# Nanobody edits against a Cytophagia DUF2007 domain-containing protein

Target, a DUF2007 domain-containing protein from Cytophagia: MEDWKIIGQSRTGIDLEVQKGLLEEIHQIPAVVVNKKFSAYDLGSWELYVHKDDFERADLILNKQ

Starting nanobody (VHH): QVQLVESGGGLVQAGGSLRLSCTASGRTFGIGFMAWFRQAPGKEREFLATVDLDVGGTYYMDSVKGRFTISRDKGKNTVYLQMDSLKPEDTAVYYCTAYQKGYGGTFYWGQGTQVTVSS

Predicted complex (target, then binder):
């Protein structure tokens, strides 16, 4: 995903789907949840991405206190 | 840590209403949003609605839009779920959740409150 930055990571997708809904529907920031788990080695996690142009704003909403 | 306490569940007839409440307590600084989920027996947990505690905006899943309303107390970490036009299919354990901001932010869950809608 060129120009898209990871902003969140979780072992479960449900947590990230709520965050995606909040960003998109309340704050009008497009977001994508991607499952990066690999069955072969049980590696990876669920990831949440936003476009680089939205990253600072999304970071304030999700990560800054 | 953050503790979530749900209340307001119970038995109600179809077509009736219930209001659930949930209060976050403990180390609650930085809670950015709170949400409601439910889980019926033998089914996967279902997201219902969320409210952003900073700006007050809300988001609903289509299954409950128009029948359920999430709201919050200003200046408090308390949210409500008003459930109207209840159907037997709404029977489930209802869970409150809260998201505390931070890198790798923390998602907290309540123990749940039972809602039973009889026909």
């Amino acid at each position: 995903m060129e120009d898209w930055k990871i902003i969140g990571q979780s072992r479960t997708g449900i947590d990230l789907e709520v965050q995606k809904g909040l960003l998109e529907e309340i704050h009008q920031i497009p977001a994508v949840v991607v499952n990066k788990k690999f069955s072969a080695y049980d590696l990876g996690s669920w990831e949440l991405y936003v476009h680089k142009d939205d990253f600072e704003r999304a970071d304030l909403i999700l990560n800054k206190q | 840590q953050v503790q979530l306490v749900e209340s307001g569940g119970g038995l109600v007839q179809a077509g009736g209403s219930l209001r659930l409440s949930c209060t976050a307590s403990g180390r609650t600084f930085g809670i950015g949003f709170m949400a409601w989920f439910r889980q019926a027996p033998g089914k996967e947990r279902e997201f219902l609605a969320t409210v952003d505690l900073d700006v007050g905006g809300t988001y609903y899943m289509d299954s409950v839009k128009g029948r359920f309303t999430i709201s919050r107390d200003k200046g408090k970490n308390t949210v409500y779920l008003q459930m109207d036009s209840l159907k037997p299919e709404d029977t489930a354990v209802y869970y409150c959740t809260a998201y505390q901001k931070g890198y790798g932010g923390t998602f907290y869950w309540g123990q749940g409150t039972q809602v039973t809608v009889s026909s």

The site is mostly helical. One stretch of the target, Ile14 to His27, presents the hydrophobic Ile14, Val18, Leu22 and Ile26 among polar neighbours, and a second runs from Leu60 to Asn63 into a tail of Lys64 and Gln65. The starting nanobody meets the first stretch with CDR1, CDR2 and framework residues, while CDR3 reaches the second.

Every structure and outcome here is computed; none comes from measurement. Numbering is sequential along each chain and follows no antibody scheme. Each mutant is made from, and compared with, the current lead, initially the starting design.

## Mutant 1: G102F

G102F in CDR3 versus the current lead: the predicted advantage goes to the lead. The binder's Gly102 forms a backbone-to-backbone hydrogen bond with target Asn63, whereas the Phe102 mutant cannot be placed reliably on the target. Glycine permits backbone shapes and close approaches that a bulky residue resists, which may matter in this loop.

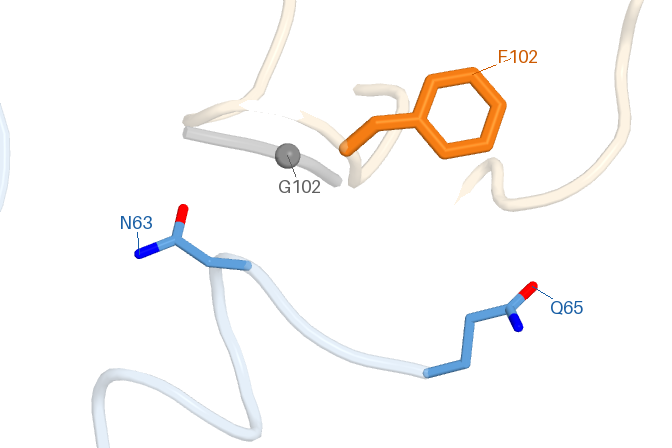
G102F beside target Asn63 and Gln65, with the old side chain gray, the new one orange and target residues blue. The close-ups each come from a single predicted structure, whose polar contacts are dashed; the text counts only contacts that most of the models share.

## Mutant 2: T50V

With T50V in CDR2, predicted binding improves. The binder's Thr50 only grazes target Ile26, while Val50 packs against target Val18. Valine has nearly the shape of threonine but carries a methyl in place of the hydroxyl, which probably suits this hydrophobic helix face. The gain comes although binder Tyr99 loses its packing with Gln19 and binder Phe107 its packing with Val18. T50V is carried forward.

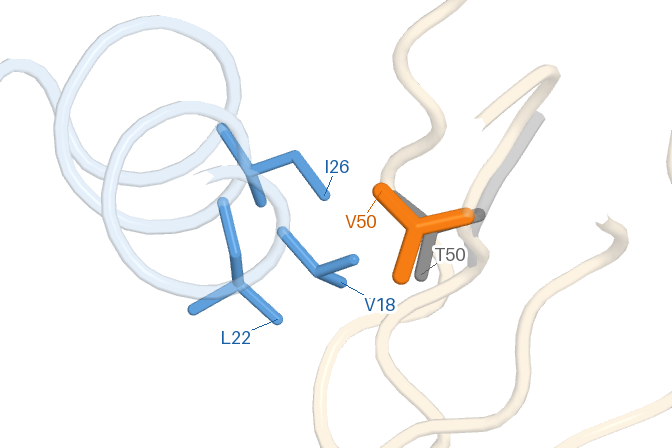
T50V with target Val18, Leu22 and Ile26.

## Mutant 3: G57A

The predicted affinity conferred by G57A in CDR2 trails that of the current lead by a wide margin. The binder's Gly57 makes only marginal contact with target Ile26, yet adding a methyl leaves the complex without a dependable pose. So light a contact does not explain the loss; an effect on loop shape is possible.

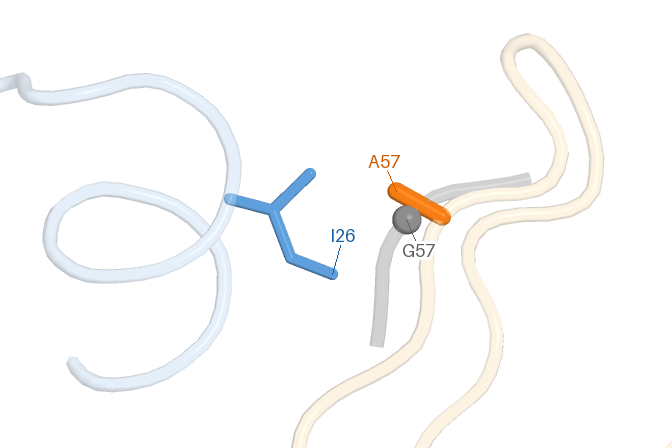
G57A with target Ile26.

## Mutant 4: G30S, F33Y and G57I

G30S and F33Y in CDR1, with G57I in CDR2, versus the current lead: the prediction favors the lead. Binder Ser30 and Ile57 rest against target Gln65 and Ile26, respectively, which the glycines only brushed. Tyr33 keeps the packing of Phe33 with target Val18, Gln19 and Leu22. Elsewhere, binder Tyr99 gains a hydrogen bond to Asn63, and the backbone of binder Lys101 loses one to Gln65.

No single edit can be blamed. Both mutants that replace Gly57 fare worse, but isoleucine is accommodated here, so simple lack of room is an unlikely reason.

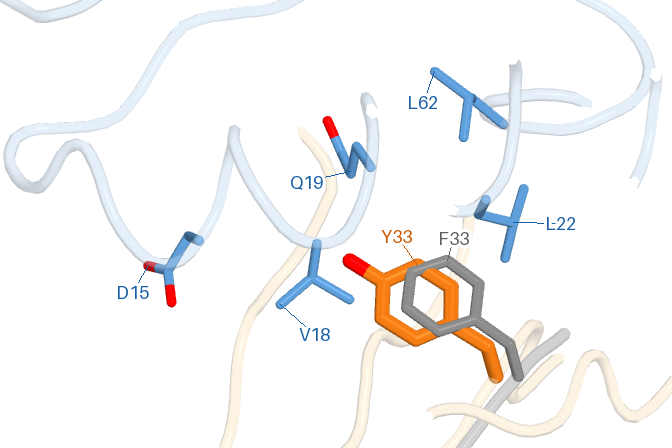
F33Y with target Asp15, Val18, Gln19, Leu22 and Leu62.

## Mutant 5: Y59W

For Y59W in CDR2, the modelled consequence is better binding. Binder Trp59 lies against the same target residues as Tyr59: Gly21, Glu25 and Ile26. Because Gly21 has no side chain, it leaves an open patch on the helix that the broader indole may cover more fully. Binder Tyr99 and Phe107 regain their packing with Gln19 and Val18, respectively, while Lys101 loses a hydrogen bond to the backbone of target Ile61. Y59W joins T50V in the current lead.

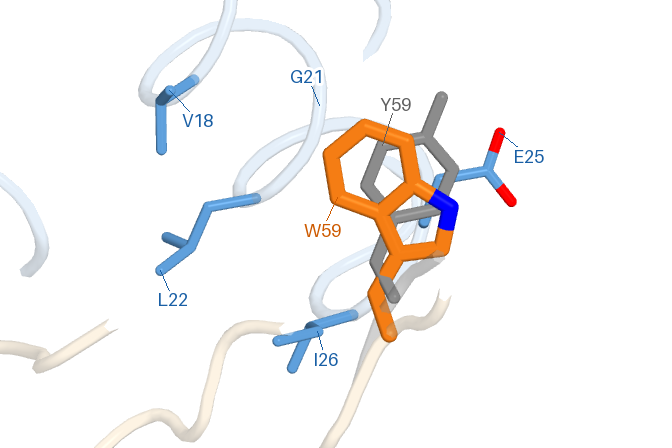
Y59W with target Val18, Gly21, Leu22, Glu25 and Ile26.

## Mutant 6: G102F

The computed affinity conferred by G102F in this new background falls far short of the current lead's. Here the binder's Gly102 only skims target Leu62 and Asn63, and Phe102 finds no lasting partner. Binder Tyr99 and Lys101 gain hydrogen bonds to Asn63 and the Ile61 backbone, respectively, while Phe107 leaves Val18. This lead has no Gly102 hydrogen bond to lose, so the penalty may instead reflect the shape of CDR3.

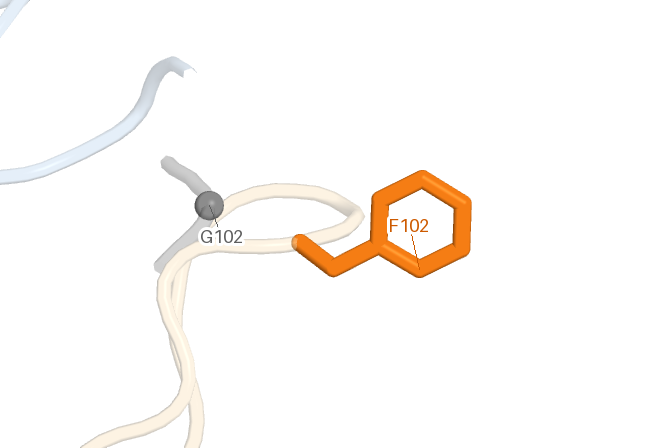
G102F with the earlier binder laid onto the mutant's pose, where no target residue is close enough to be drawn.

## Mutant 7: T58W

T58W in CDR2 versus the current lead: the lead holds a large predicted advantage. Binder Trp58, like Thr58, has only glancing contact with target Ile26, so the added bulk buys no packing. Binder Lys101 gains a hydrogen bond to the Ile61 backbone, and Phe107 loses contact with Val18. These small shifts do not account for the size of the drop.

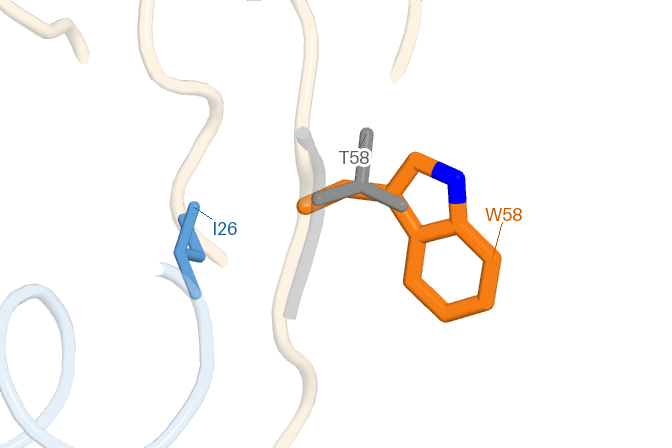
T58W with target Ile26.

## Mutant 8: G104Y

With G104Y in CDR3, predicted binding holds at about the same level. The binder's Gly104 lightly touches target Gln9 and Asn63, whereas Tyr104 packs against Ile7, Gly8 and Gln9. The added contact at the edge of the site brings no evident benefit, perhaps because it only offsets the cost of ordering a large side chain. The lead keeps Gly104.

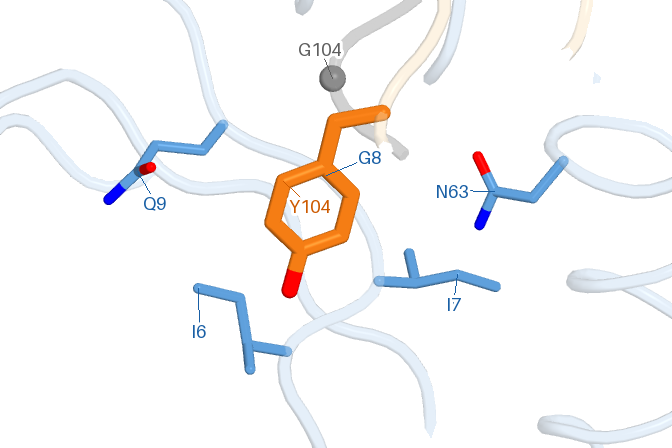
G104Y with target Ile6, Ile7, Gly8, Gln9 and Asn63.

## Mutant 9: F33Y, Y103F and T106E

The predicted affinity conferred by F33Y in CDR1, with Y103F and T106E in CDR3, exceeds that of the current lead. Binder Tyr33 preserves the ring's packing with target Val18, Gln19 and Leu22 and adds a hydrogen bond to Gln19. Position 103 remains only loosely in touch with target Asn63, and position 106 has no persistent contact before or after. Binder Tyr99 and Lys101 gain hydrogen bonds to Asn63 and the Ile61 backbone, respectively, while Tyr99 loses packing with Gln19 and Phe107 with Val18.

The Tyr33 hydroxyl is a plausible contributor, but its effect is not isolated, and in mutant 4 the same edit makes no such bond. All three edits are carried forward.

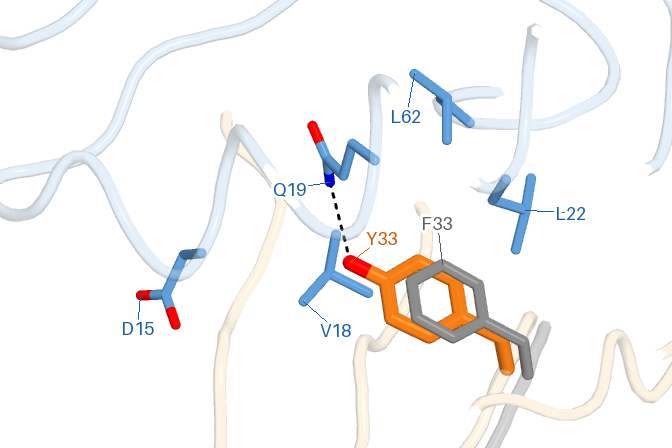
F33Y with target Asp15, Val18, Gln19, Leu22 and Leu62.

## Mutant 10: Y99W

Y99W in CDR3 versus the current lead: the prediction strongly favors the lead. The binder's Tyr99 packs against target Leu62 and hydrogen-bonds to both the Leu62 backbone and Asn63. With Trp99, no convincing pose emerges. Tryptophan is larger and places its donor group differently, so it probably cannot reproduce this arrangement.

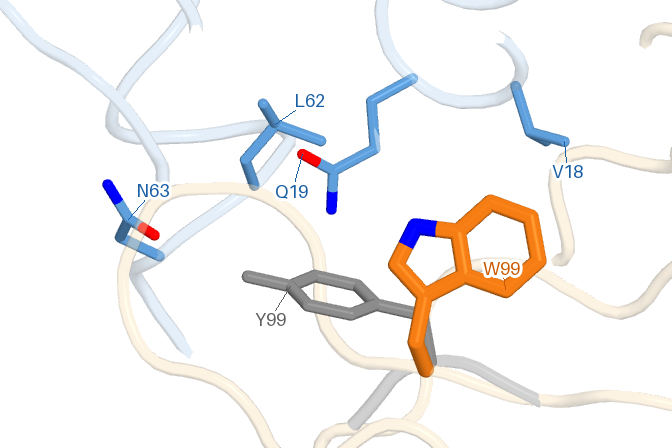
Y99W laid onto the earlier design's pose, with target Val18, Gln19, Leu62 and Asn63.

## Mutant 11: Y99F

With Y99F, predicted binding worsens sharply. Phenylalanine retains the ring that lies against target Leu62 and removes only the hydroxyl, yet the placement of the binder again becomes uncertain. Together with Y99W, this suggests that an aromatic ring is insufficient and that the hydroxyl's bonding near Leu62 and Asn63 anchors CDR3.

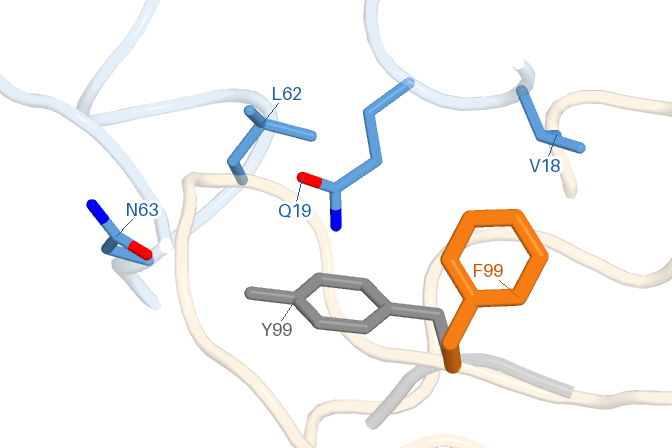
Y99F laid onto the earlier design's pose, with target Val18, Gln19, Leu62 and Asn63.

## Mutant 12: G102F

The expected affinity conferred by G102F, now alongside Tyr33, Phe103 and Glu106, lies far below that of the current lead. In this lead, binder Gly102 again forms its backbone hydrogen bond with target Asn63. Phe102 gives up that bond and merely brushes Asn63 and Gln65, while binder Trp59 loses its packing with Ile26. Phenylalanine thus fares worse in every background tried, consistent with a loop that needs a small or flexible residue here.

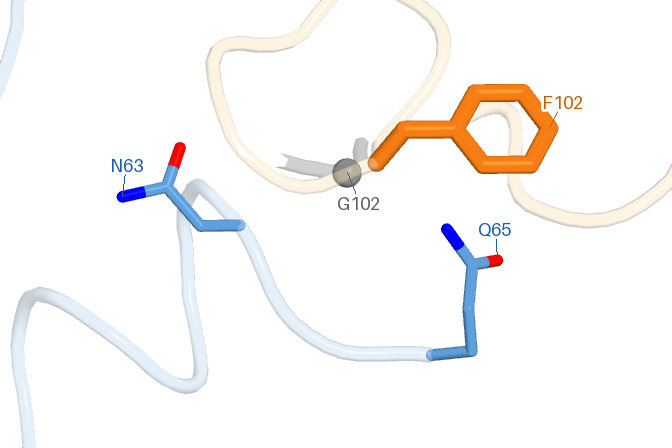
G102F with target Asn63 and Gln65.

## Mutant 13: V50T, Y99W and G104T

V50T in CDR2, with Y99W and G104T in CDR3, versus the current lead: a large predicted advantage to the lead. The edits replace the valine that packs against target Val18, the tyrosine that bonds to Leu62 and Asn63, and a glycine with no stable contact. The mutant has no reliable pose. Y99W alone has a similar effect, and V50T undoes an earlier gain, so little can be inferred about G104T.

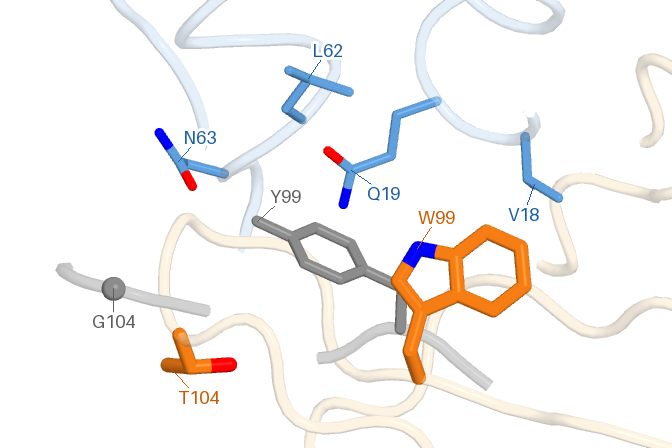
Y99W and G104T with target Val18, Gln19, Leu62 and Asn63.

## Mutant 14: Q100E

For Q100E in CDR3, the computed consequence is much weaker binding. The binder's Gln100 has only slight contact with target Gln65, but Glu100 leaves the pose unresolved. The contacts offer no explanation. Exchanging an amide for a similarly sized carboxylate removes a donor and adds negative charge, either of which might disturb the loop between binder Tyr99 and Lys101.

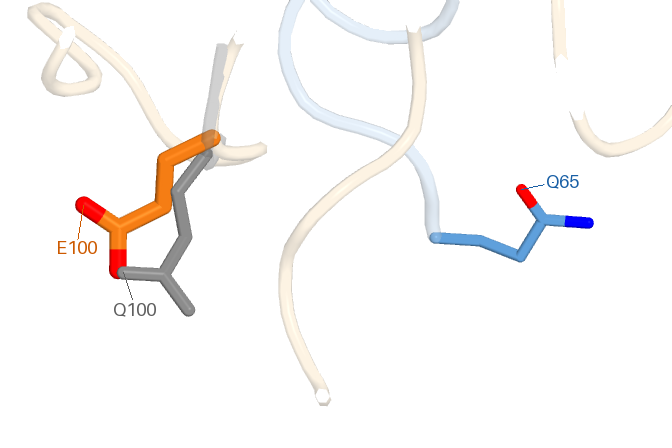
Q100E with target Gln65.

## Mutant 15: V55E

The predicted affinity conferred by V55E in CDR2 trails that of the current lead. Binder Glu55 packs against target His27, as Val55 does, but gains no hydrogen bond to repay the likely cost of partly burying a charge.

The wider interface also shifts. Binder Tyr33 and Tyr99 lose their hydrogen bonds to Gln19 and Asn63, respectively, and Asp52 loses packing with Ile26. New packing of binder Lys101 with Gln65 and Phe103 with Ile6, and a backbone bond from Gly102 to Leu62, apparently do not compensate.

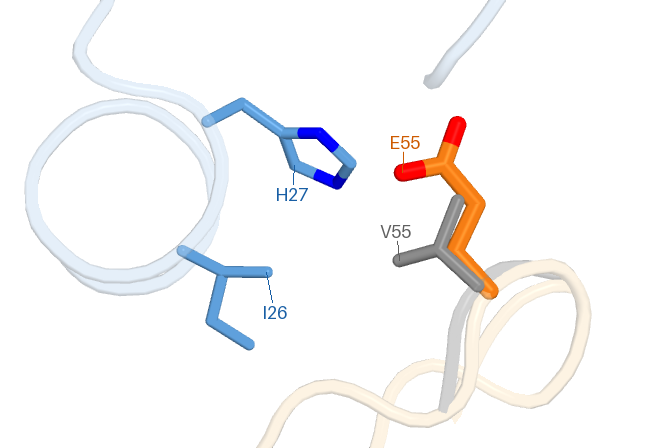
V55E with target Ile26 and His27.

## Mutant 16: W59Y

W59Y in CDR2 versus the current lead: the modelled advantage lies heavily with the lead. Binder Tyr59 still contacts target Gly21, Glu25 and Ile26. Framework Arg45 and Phe47 gain packing with target Ile14 and Glu17, respectively, and binder Phe107 loses it with Gln19. This reversal agrees with mutant 5 and suggests that how fully the ring covers the helix matters even when its partners are unchanged.

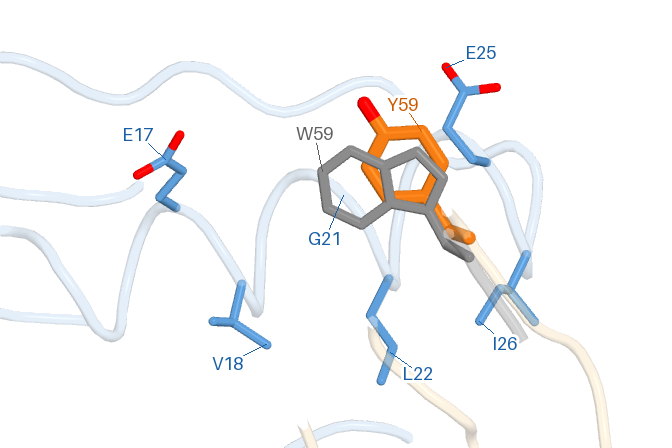
W59Y with target Glu17, Val18, Gly21, Leu22, Glu25 and Ile26.

## Final design

The best design overall is mutant 9, which differs from the start by F33Y, T50V, Y59W, Y103F and T106E. It is predicted to bind far better than the starting nanobody, and its interface is modelled with confidence.

Final sequence: QVQLVESGGGLVQAGGSLRLSCTASGRTFGIGYMAWFRQAPGKEREFLAVVDLDVGGTWYMDSVKGRFTISRDKGKNTVYLQMDSLKPEDTAVYYCTAYQKGFGGEFYWGQGTQVTVSS

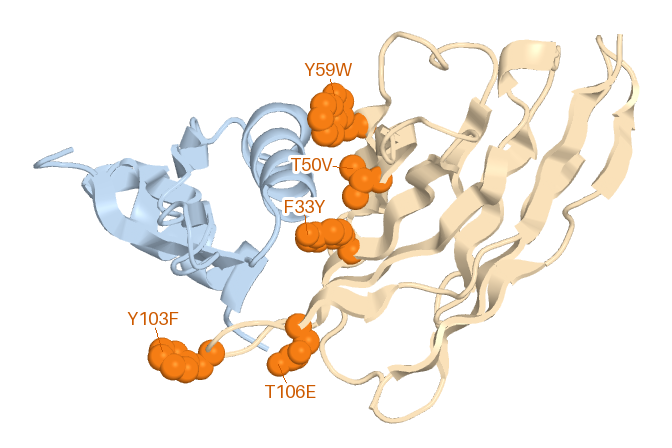
The whole final complex, with the target pale blue, the binder pale orange and the side chains that differ from the start as orange spheres.

## What the target wants from a binder

Along the first helix, the predictions favor hydrophobic cover. Binder Val50, Tyr33 and framework Phe37 and Phe47 surround target Val18, and Trp59 spans Gly21, Glu25 and Ile26. Valine at 50 and tryptophan at 59 are each supported by single edits, whereas Tyr33, with its bond to Gln19, is supported only together with Phe103 and Glu106. Binder Asp52 and Val55 meet target His27, and Phe107 lies against Ser10, Asp15 and Gln19.

Toward the target's C-terminus, the predictions favor well-placed hydrogen bonds, many involving backbone. Binder Tyr99 needs its hydroxyl, and Gly102 pairs with the Asn63 backbone. Lys101, never varied, packs along target Ile61 to Lys64 and bonds to Ile61, Lys64 and Gln65, while Phe29 rests against Gln65.

The predictions disfavor replacing binder Tyr99 or Gly57, large aromatics at 58 or 102, and glutamate at 55 or 100. Extra contact from position 104 appears neutral, and several residues that hardly meet the target still tolerate change poorly.